Substitutions in a minibinder against acylphosphatase

The starting design was an 88-residue minibinder, modelled with a loop and a strand lying against acylphosphatase from Dehalococcoides mccartyi. All structures and outcomes described here were computed, not measured.

Target sequence: MHCLRAIVKGKVQGVYFRDFTRTQATRLGLCGYAKNLANGAEVEVVAEGDKDALLEFLDLLRSGPPRAEVKDVETSWETATANYSDFRIKH

Starting binder sequence: QETLYEILNEGLQGDEIEPIFKGVDVTAKPDKDYPNELLVKFSYGDGADAYYIPKKNVDNFIKKLKKYIKNAPKDEKEFIKAIIKALQ

Modelled complex:
């Protein structure tokens, strides 16, 4: 089990990014959260699960949903905590 | 009769909304990328939510909120009032 932390930058708030992220994470069997950061231009994504699933998930974050304009994805690989039971939108 | 959750999620275009009834600031402004829509922003401490609403839908959305608020709990009333204030 691995943990991916991503900061997704760009036009990523108000464009269904967190719903897209939750849908894809749930399909891939990943747990964690997606949160809009207060600066209006970033979404923090934390996902835990299988390494191959996380790599596919990262590719999806770089694409984003149709109205999103993803300019950058900063990533960090961390030790999984196993503290998440699902993938949720965090407010 | 619709719930607040249904009214918000049918009216505001964006990620699924779960209302945060305390400490929220709400603004609504035109957006150059989507000129027929308003960008509605919710700010709470270290987080934010953003949604779009078509300008043509604003009056009906406010009407539904005003109908719902009559019997709403106090914390829901504060949240709804902040949204209506931003859209007026």
């Amino acid at each position: 089990m691995h943990c991916l932390r991503a900061i997704v930058k760009g036009k990523v708030q108000g464009v269904y990014f967190r719903d897209f992220t939750r849908t894809q994470a749930t399909r891939l069997g990943l747990c964690g959260y997606a949160k809009n950061l207060a600066n209006g231009a970033e979404v923090e994504v934390v996902a835990e699960g299988d390494k191959d699933a996380l790599l596919e998930f990262l590719d999806l974050l770089r694409s984003g949903p149709p109205r999103a304009e993803v300019k950058d994805v900063e990533t960090s690989w961390e030790t999984a905590t196993a503290n998440y039971s699902d993938f949720r939108i965090k407010h | 009769q619709e719930t607040l959750y249904e009214i918000l999620n049918e009216g505001l275009q964006g990620d699924e909304i779960e209302p945060i009834f305390k400490g929220v600031d709400v603004t609504a402004k035109p957006d150059k990328d989507y000129p027929n829509e308003l960008l509605v922003k919710f700010s709470y401490g270290d987080g934010a939510d953003a949604y779009y609403i078509p300008k043509k839908n604003v009056d009906n959305f406010i009407k539904k909120l005003k109908k719902y608020i009559k019997n709403a709990p106090k914390d829901e009333k504060e949240f709804i009032k902040a949204i209506i204030k931003a859209l007026q």

In the binder's loop, Asp15 formed a salt bridge with target Arg18 and hydrogen bonded to the backbone of target Arg18 and Asp19. The binder's third strand, from Ala48 to Tyr52, met target Asn36, Arg18, His91, Gln13 and Gly14. Binder Asp33, Glu37 and Asp46 paired with target Lys11, Arg67 and Lys35, respectively. Each round modified the best design so far, the incumbent.

In round 1, predicted binding under D15E+G45A+A50L was impaired. The variant had no reliable placement on the target. Glutamate kept the charge of binder Asp15, but its extra length may have spoiled the hydrogen bonds to the target backbone. Binder Gly45 and Ala50, near target Ala38 and Gln13, also grew, so the cause remained open.

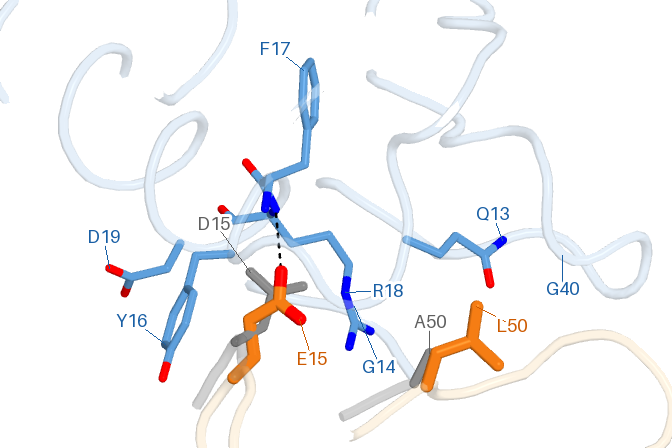
D15E and A50L beside target Gln13, Arg18 and Asp19, with old side chains gray, new ones orange and target residues blue. Dashes in these pictures mark polar contacts in a single prediction; some don't hold up in repeat predictions, and the text doesn't count them.

The takeaway for round 2, D31L+D46F+A50E, was that predicted binding deteriorated. Phenylalanine could not keep the salt bridge from binder Asp46 to target Lys35, and A50E put a charge where alanine had rested against target Gln13. Binder Asp31 had only grazed target Lys11. No dependable complex emerged.

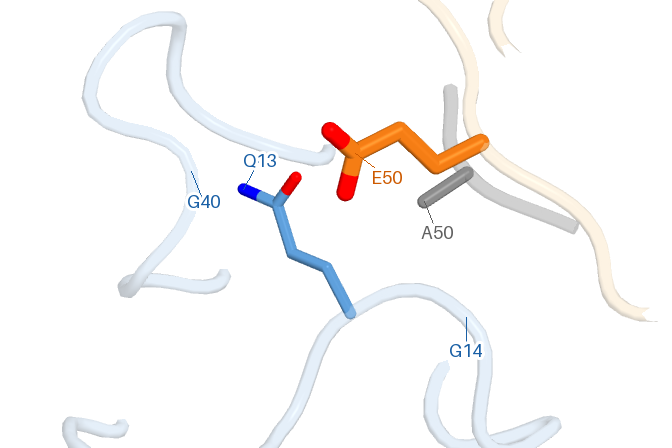
A50E with target Gln13, Gly14 and Gly40.

In round 3, E16P+A48V+Y52H was predicted to improve binding greatly, and the variant became the incumbent. Binder Pro16 lay against target Asp19, giving up glutamate's salt bridge to target Arg22. Binder Val48 added packing against target Asn36, while His52 kept tyrosine's contact with target Gly14 and added a hydrogen bond to its backbone. Proline may have stiffened the loop while the strand gained a closer fit, but the contributions could not be separated.

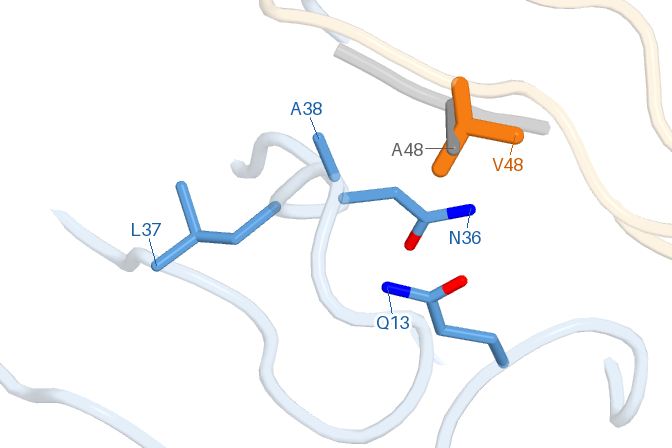
A48V with target Asn36, Leu37 and Ala38.

In round 4, modelled binding under D15A+I20V+E37L was severely impaired. Alanine removed the binder carboxylate that had engaged target Arg18 and the backbone from Phe17 to Asp19, and leucine removed the one paired with target Arg67. Binder Ile20, which had touched target His91, was also shortened. The variant's placement was uncertain.

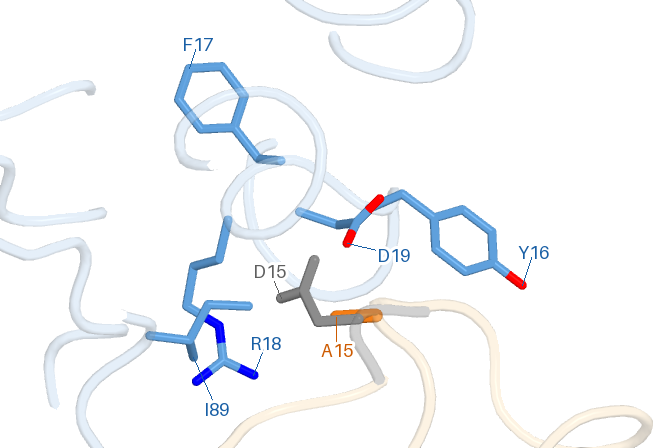
D15A with target Tyr16 through Asp19 and Ile89.

For round 5, P16A+I20N+Y44N, the takeaway was a steep decline in predicted binding. The binder sat differently, with Ala16 against target Tyr16 instead of Asp19. Neither asparagine maintained a contact, whereas binder Ile20 and, marginally, Tyr44 had met target His91. A looser loop and the loss of nonpolar bulk could both have contributed.

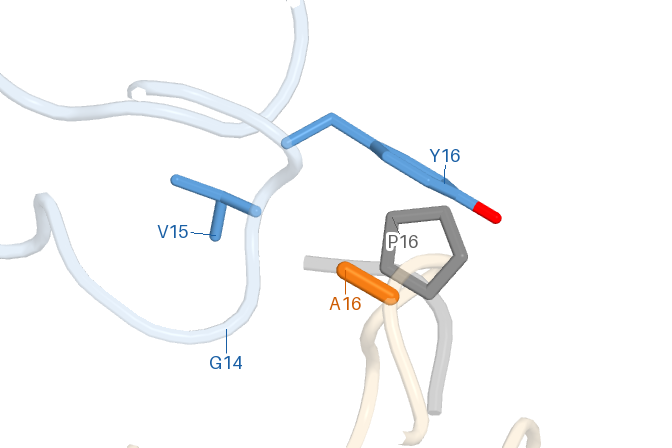
P16A with target Gly14, Val15 and Tyr16, the earlier binder superimposed on the variant's pose.

In round 6, Q13M+G14L+A50N was predicted to impair binding greatly. Binder Gln13 and Gly14 had lain beside target Tyr16, and Ala50 against target Gln13. Glycine permits backbone angles that leucine disfavors, so the loop may have been strained, although no trustworthy complex was available to show it.

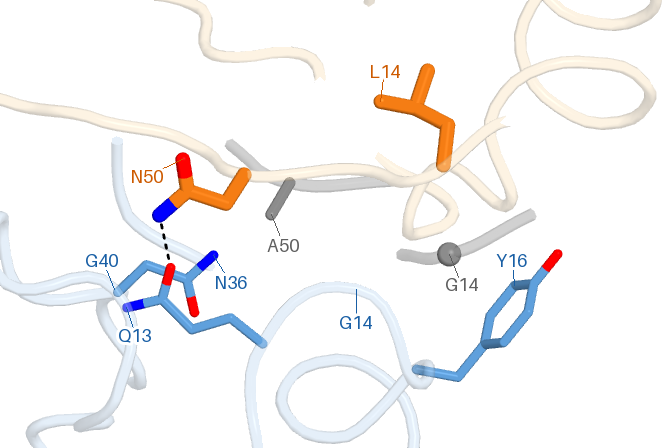
A50N and G14L with target Gln13, Tyr16 and Gly40.

In round 7, computed binding under Q13G+D33Q+H52W was much weaker. The substitutions removed a side chain resting on target Tyr16, neutralized the partner of target Lys11, and replaced the histidine bonded to target Gly14 with a larger ring. Any of these might explain why the variant found no clear position.

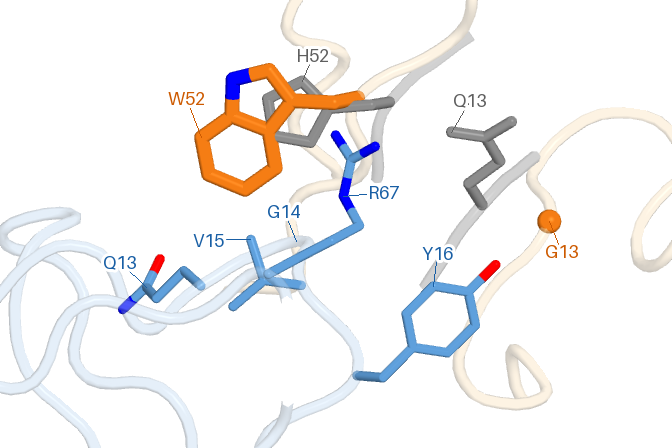
H52W and Q13G with target Gly14, Tyr16 and Arg67, the variant overlaid on the earlier pose.

The takeaway for round 8, G14I+D15V+Y51L, was that predicted binding deteriorated sharply. Binder Gly14 and Tyr51 had only brushed the target, whereas Asp15 had made polar contacts around target Arg18 that valine could not reproduce. That made D15V the likeliest cause, though the bound arrangement was unresolved.

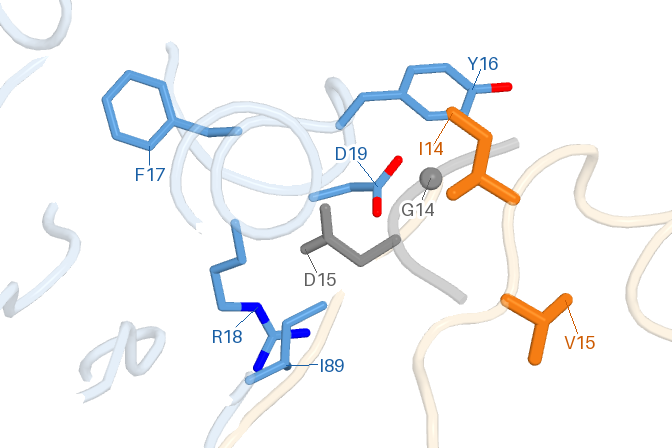
D15V and G14I with target Tyr16 through Asp19, the variant overlaid on the earlier pose.

In round 9, Q13K+D49E+A50Q was predicted to improve binding, and all three substitutions were carried forward. Binder Gln50 kept alanine's packing against target Gln13 and added hydrogen bonds to that residue and the backbone of target Gly40. Binder Glu49 retained aspartate's contacts with target Arg18 and His91, and Lys13 still lay on target Tyr16, though near the like charge of target Arg67. Binder Asp46 lost its salt bridge to target Lys35, and Val48 its hydrogen bond to target Asn36. Glutamine, longer than asparagine and able to donate hydrogen bonds unlike leucine or glutamate, plausibly suited position 50, but it was not tested alone.

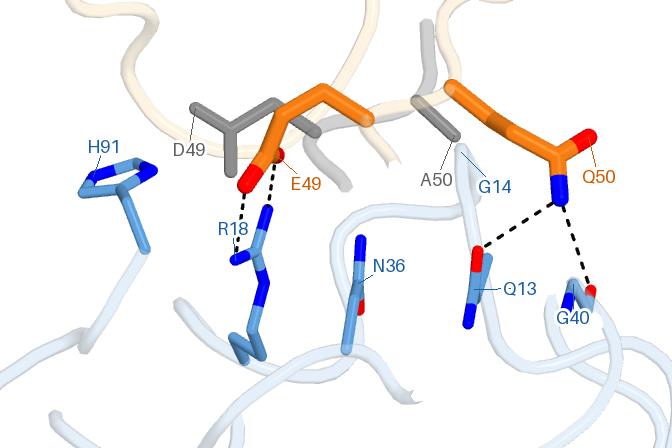
D49E and A50Q with target Gln13, Arg18, Gly40 and His91.

In round 10, predicted binding under D15T+V48E+H52D was badly impaired. Threonine lacked the charge to pair with target Arg18, while acids replaced the valine against target Ala38 and the histidine bonded to target Gly14. No convincing complex formed, perhaps partly because burying unpaired charges is costly.

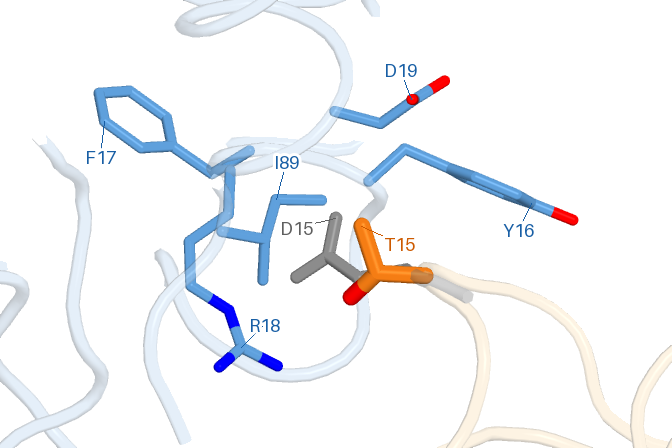
D15T with target Phe17, Arg18 and Asp19, the variant overlaid on the earlier pose.

For round 11, P16G+Y34E+Y51E, the takeaway was a large fall in expected binding. Binder Pro16 had rested against target Asp19 and Ile89, Tyr34 against target Arg67, and Tyr51 lightly against target Gly14. Losing these rings may have cost both packing and rigidity, and the variant could not be placed reliably.

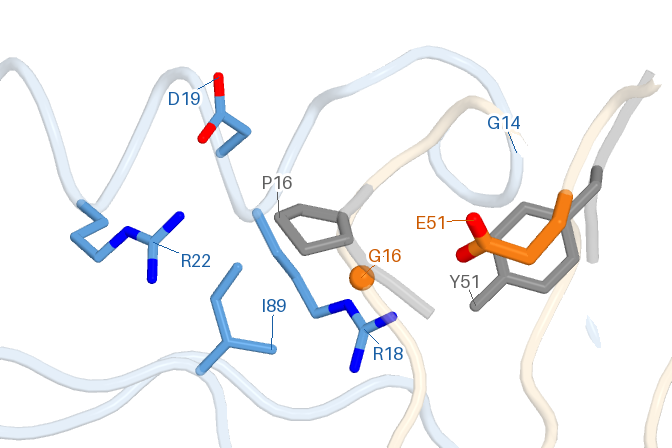
P16G and Y51E with target Gly14, Asp19 and Ile89.

In round 12, K13E+D15M+V48E was predicted to impair binding severely. Reversing the charge of binder Lys13 might have suited nearby target Arg67, but methionine could not replace aspartate's polar bonds around target Arg18, and glutamate again displaced the valine beside target Ala38. The new contacts remained uncertain.

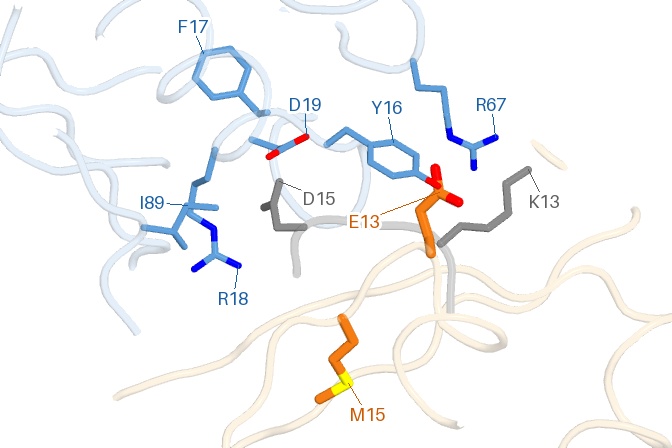
K13E and D15M with target Tyr16, Arg18 and Arg67, the variant overlaid on the earlier pose.

In round 13, modelled binding under T3S+L39R+P73S was essentially preserved, and the incumbent stayed. Binder Arg39 hydrogen bonded to the backbone of target Gln13, where leucine had made no lasting contact, and Val48 regained its backbone hydrogen bond to target Asn36. Binder positions 3 and 73 remained off the interface. The contacts did not explain the absence of a gain.

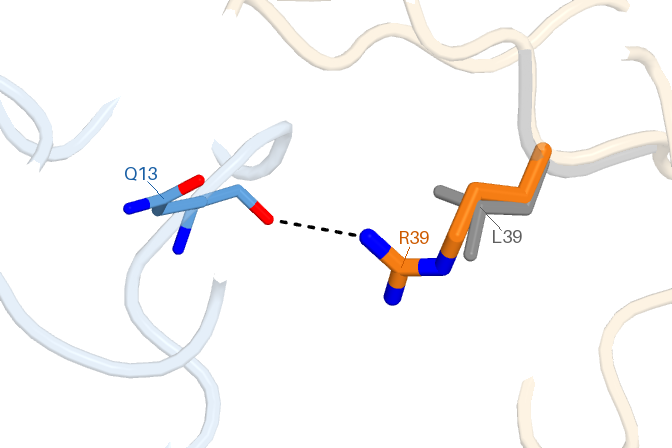
L39R with target Gln13.

The takeaway for round 14, K13G+D33M+E49A, was that predicted binding deteriorated greatly. The binder gave up side chains that had packed against target Tyr16, paired with target Lys11, and linked target Arg18 and His91. Together these losses may have left it without a well-defined seat.

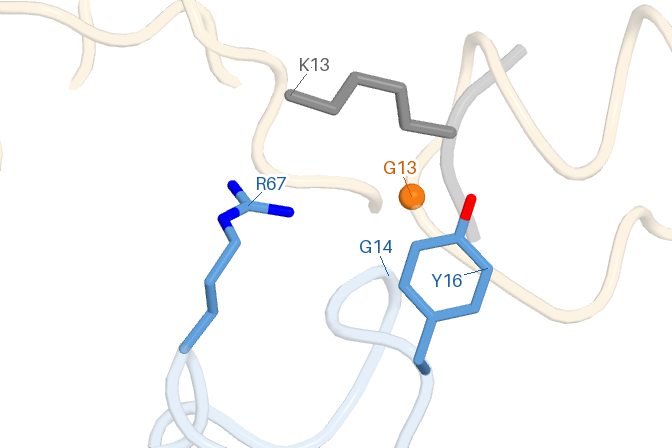
K13G with target Gly14, Tyr16 and Arg67.

In round 15, L39R+V40I+Y44F was predicted to improve binding, giving a new incumbent. Binder Arg39 and Val48 made the hydrogen bonds seen in round 13, and His52 gained one to target Arg67. Binder Ile40, like valine, had no persistent target contact, and Phe44, like tyrosine, only skimmed target His91. Since the earlier combination containing L39R had brought no gain, these conservative substitutions may have helped indirectly, by adjusting the binder's own packing.

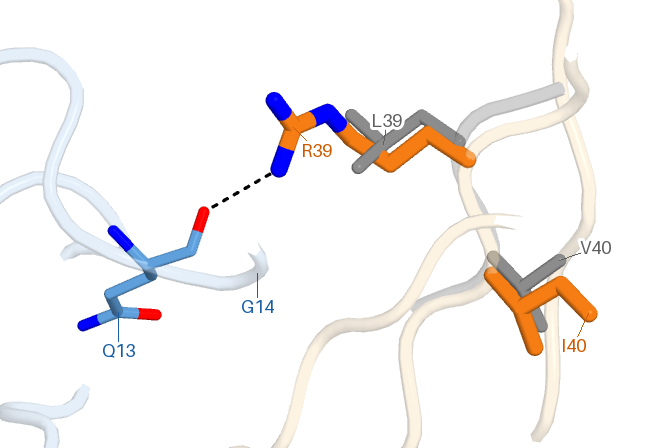
L39R and V40I with target Gln13 and Gly14.

In round 16, predicted binding under T3S+Y5K+N36D held about steady, and the substitutions were not kept. None of these binder positions, in loops and the first helix, consistently touched the target before or after.

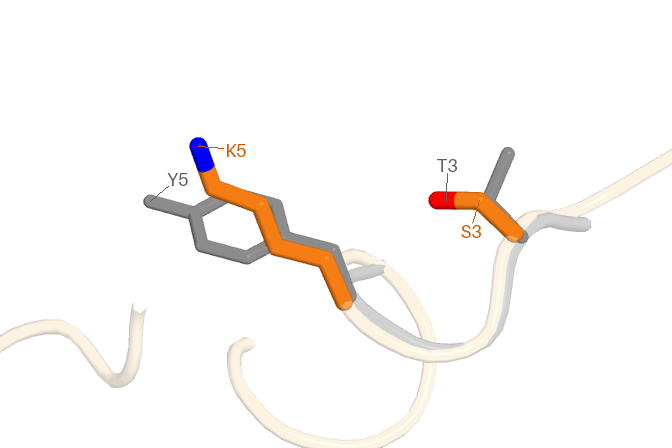
T3S and Y5K, with no target residue near enough to draw.

The best design overall came from round 15 and carried Q13K+E16P+L39R+V40I+Y44F+A48V+D49E+A50Q+Y52H. Its interface was modelled with confidence, and its predicted binding was far better than that of the starting design.

Final binder sequence: QETLYEILNEGLKGDPIEPIFKGVDVTAKPDKDYPNELRIKFSFGDGVEQYHIPKKNVDNFIKKLKKYIKNAPKDEKEFIKAIIKALQ

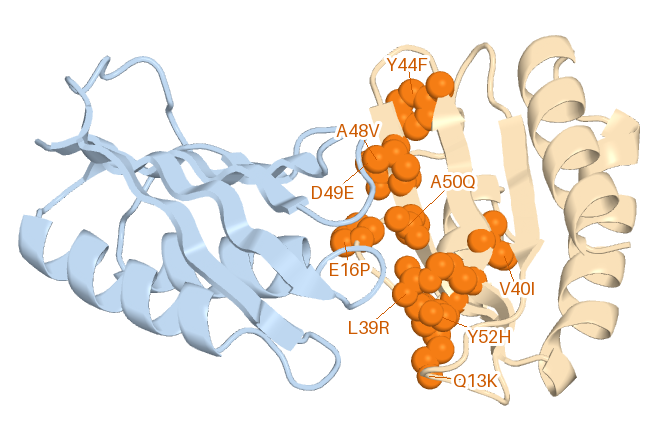
The final complex, with the target pale blue, the binder pale orange and side chains that differ from the start as orange spheres.

Against this target, the predictions favored aspartate at binder position 15, where a short acid could engage both target Arg18 and the adjoining backbone. Every variant that replaced it fared worse, even with glutamate, although each carried other substitutions. The preferred binder loop also had a long side chain at 13 against target Tyr16, glycine at 14 and proline at 16.

Along the binder's third strand, the favored combination was nonpolar valine at 48 against target Asn36 and Ala38, an acid at 49 for target Arg18 and His91, glutamine at 50 for target Gln13 and Gly40, and histidine at 52 for target Gly14 and Arg67. Binder Asp33, Tyr34 and Glu37 met target Lys11 and Arg67, while binder Arg39 reached the backbone of target Gln13. The predictions argued against combinations that stripped away these acids, put bulk at binder position 14, replaced Pro16, or introduced acids at 48, 50 or 52.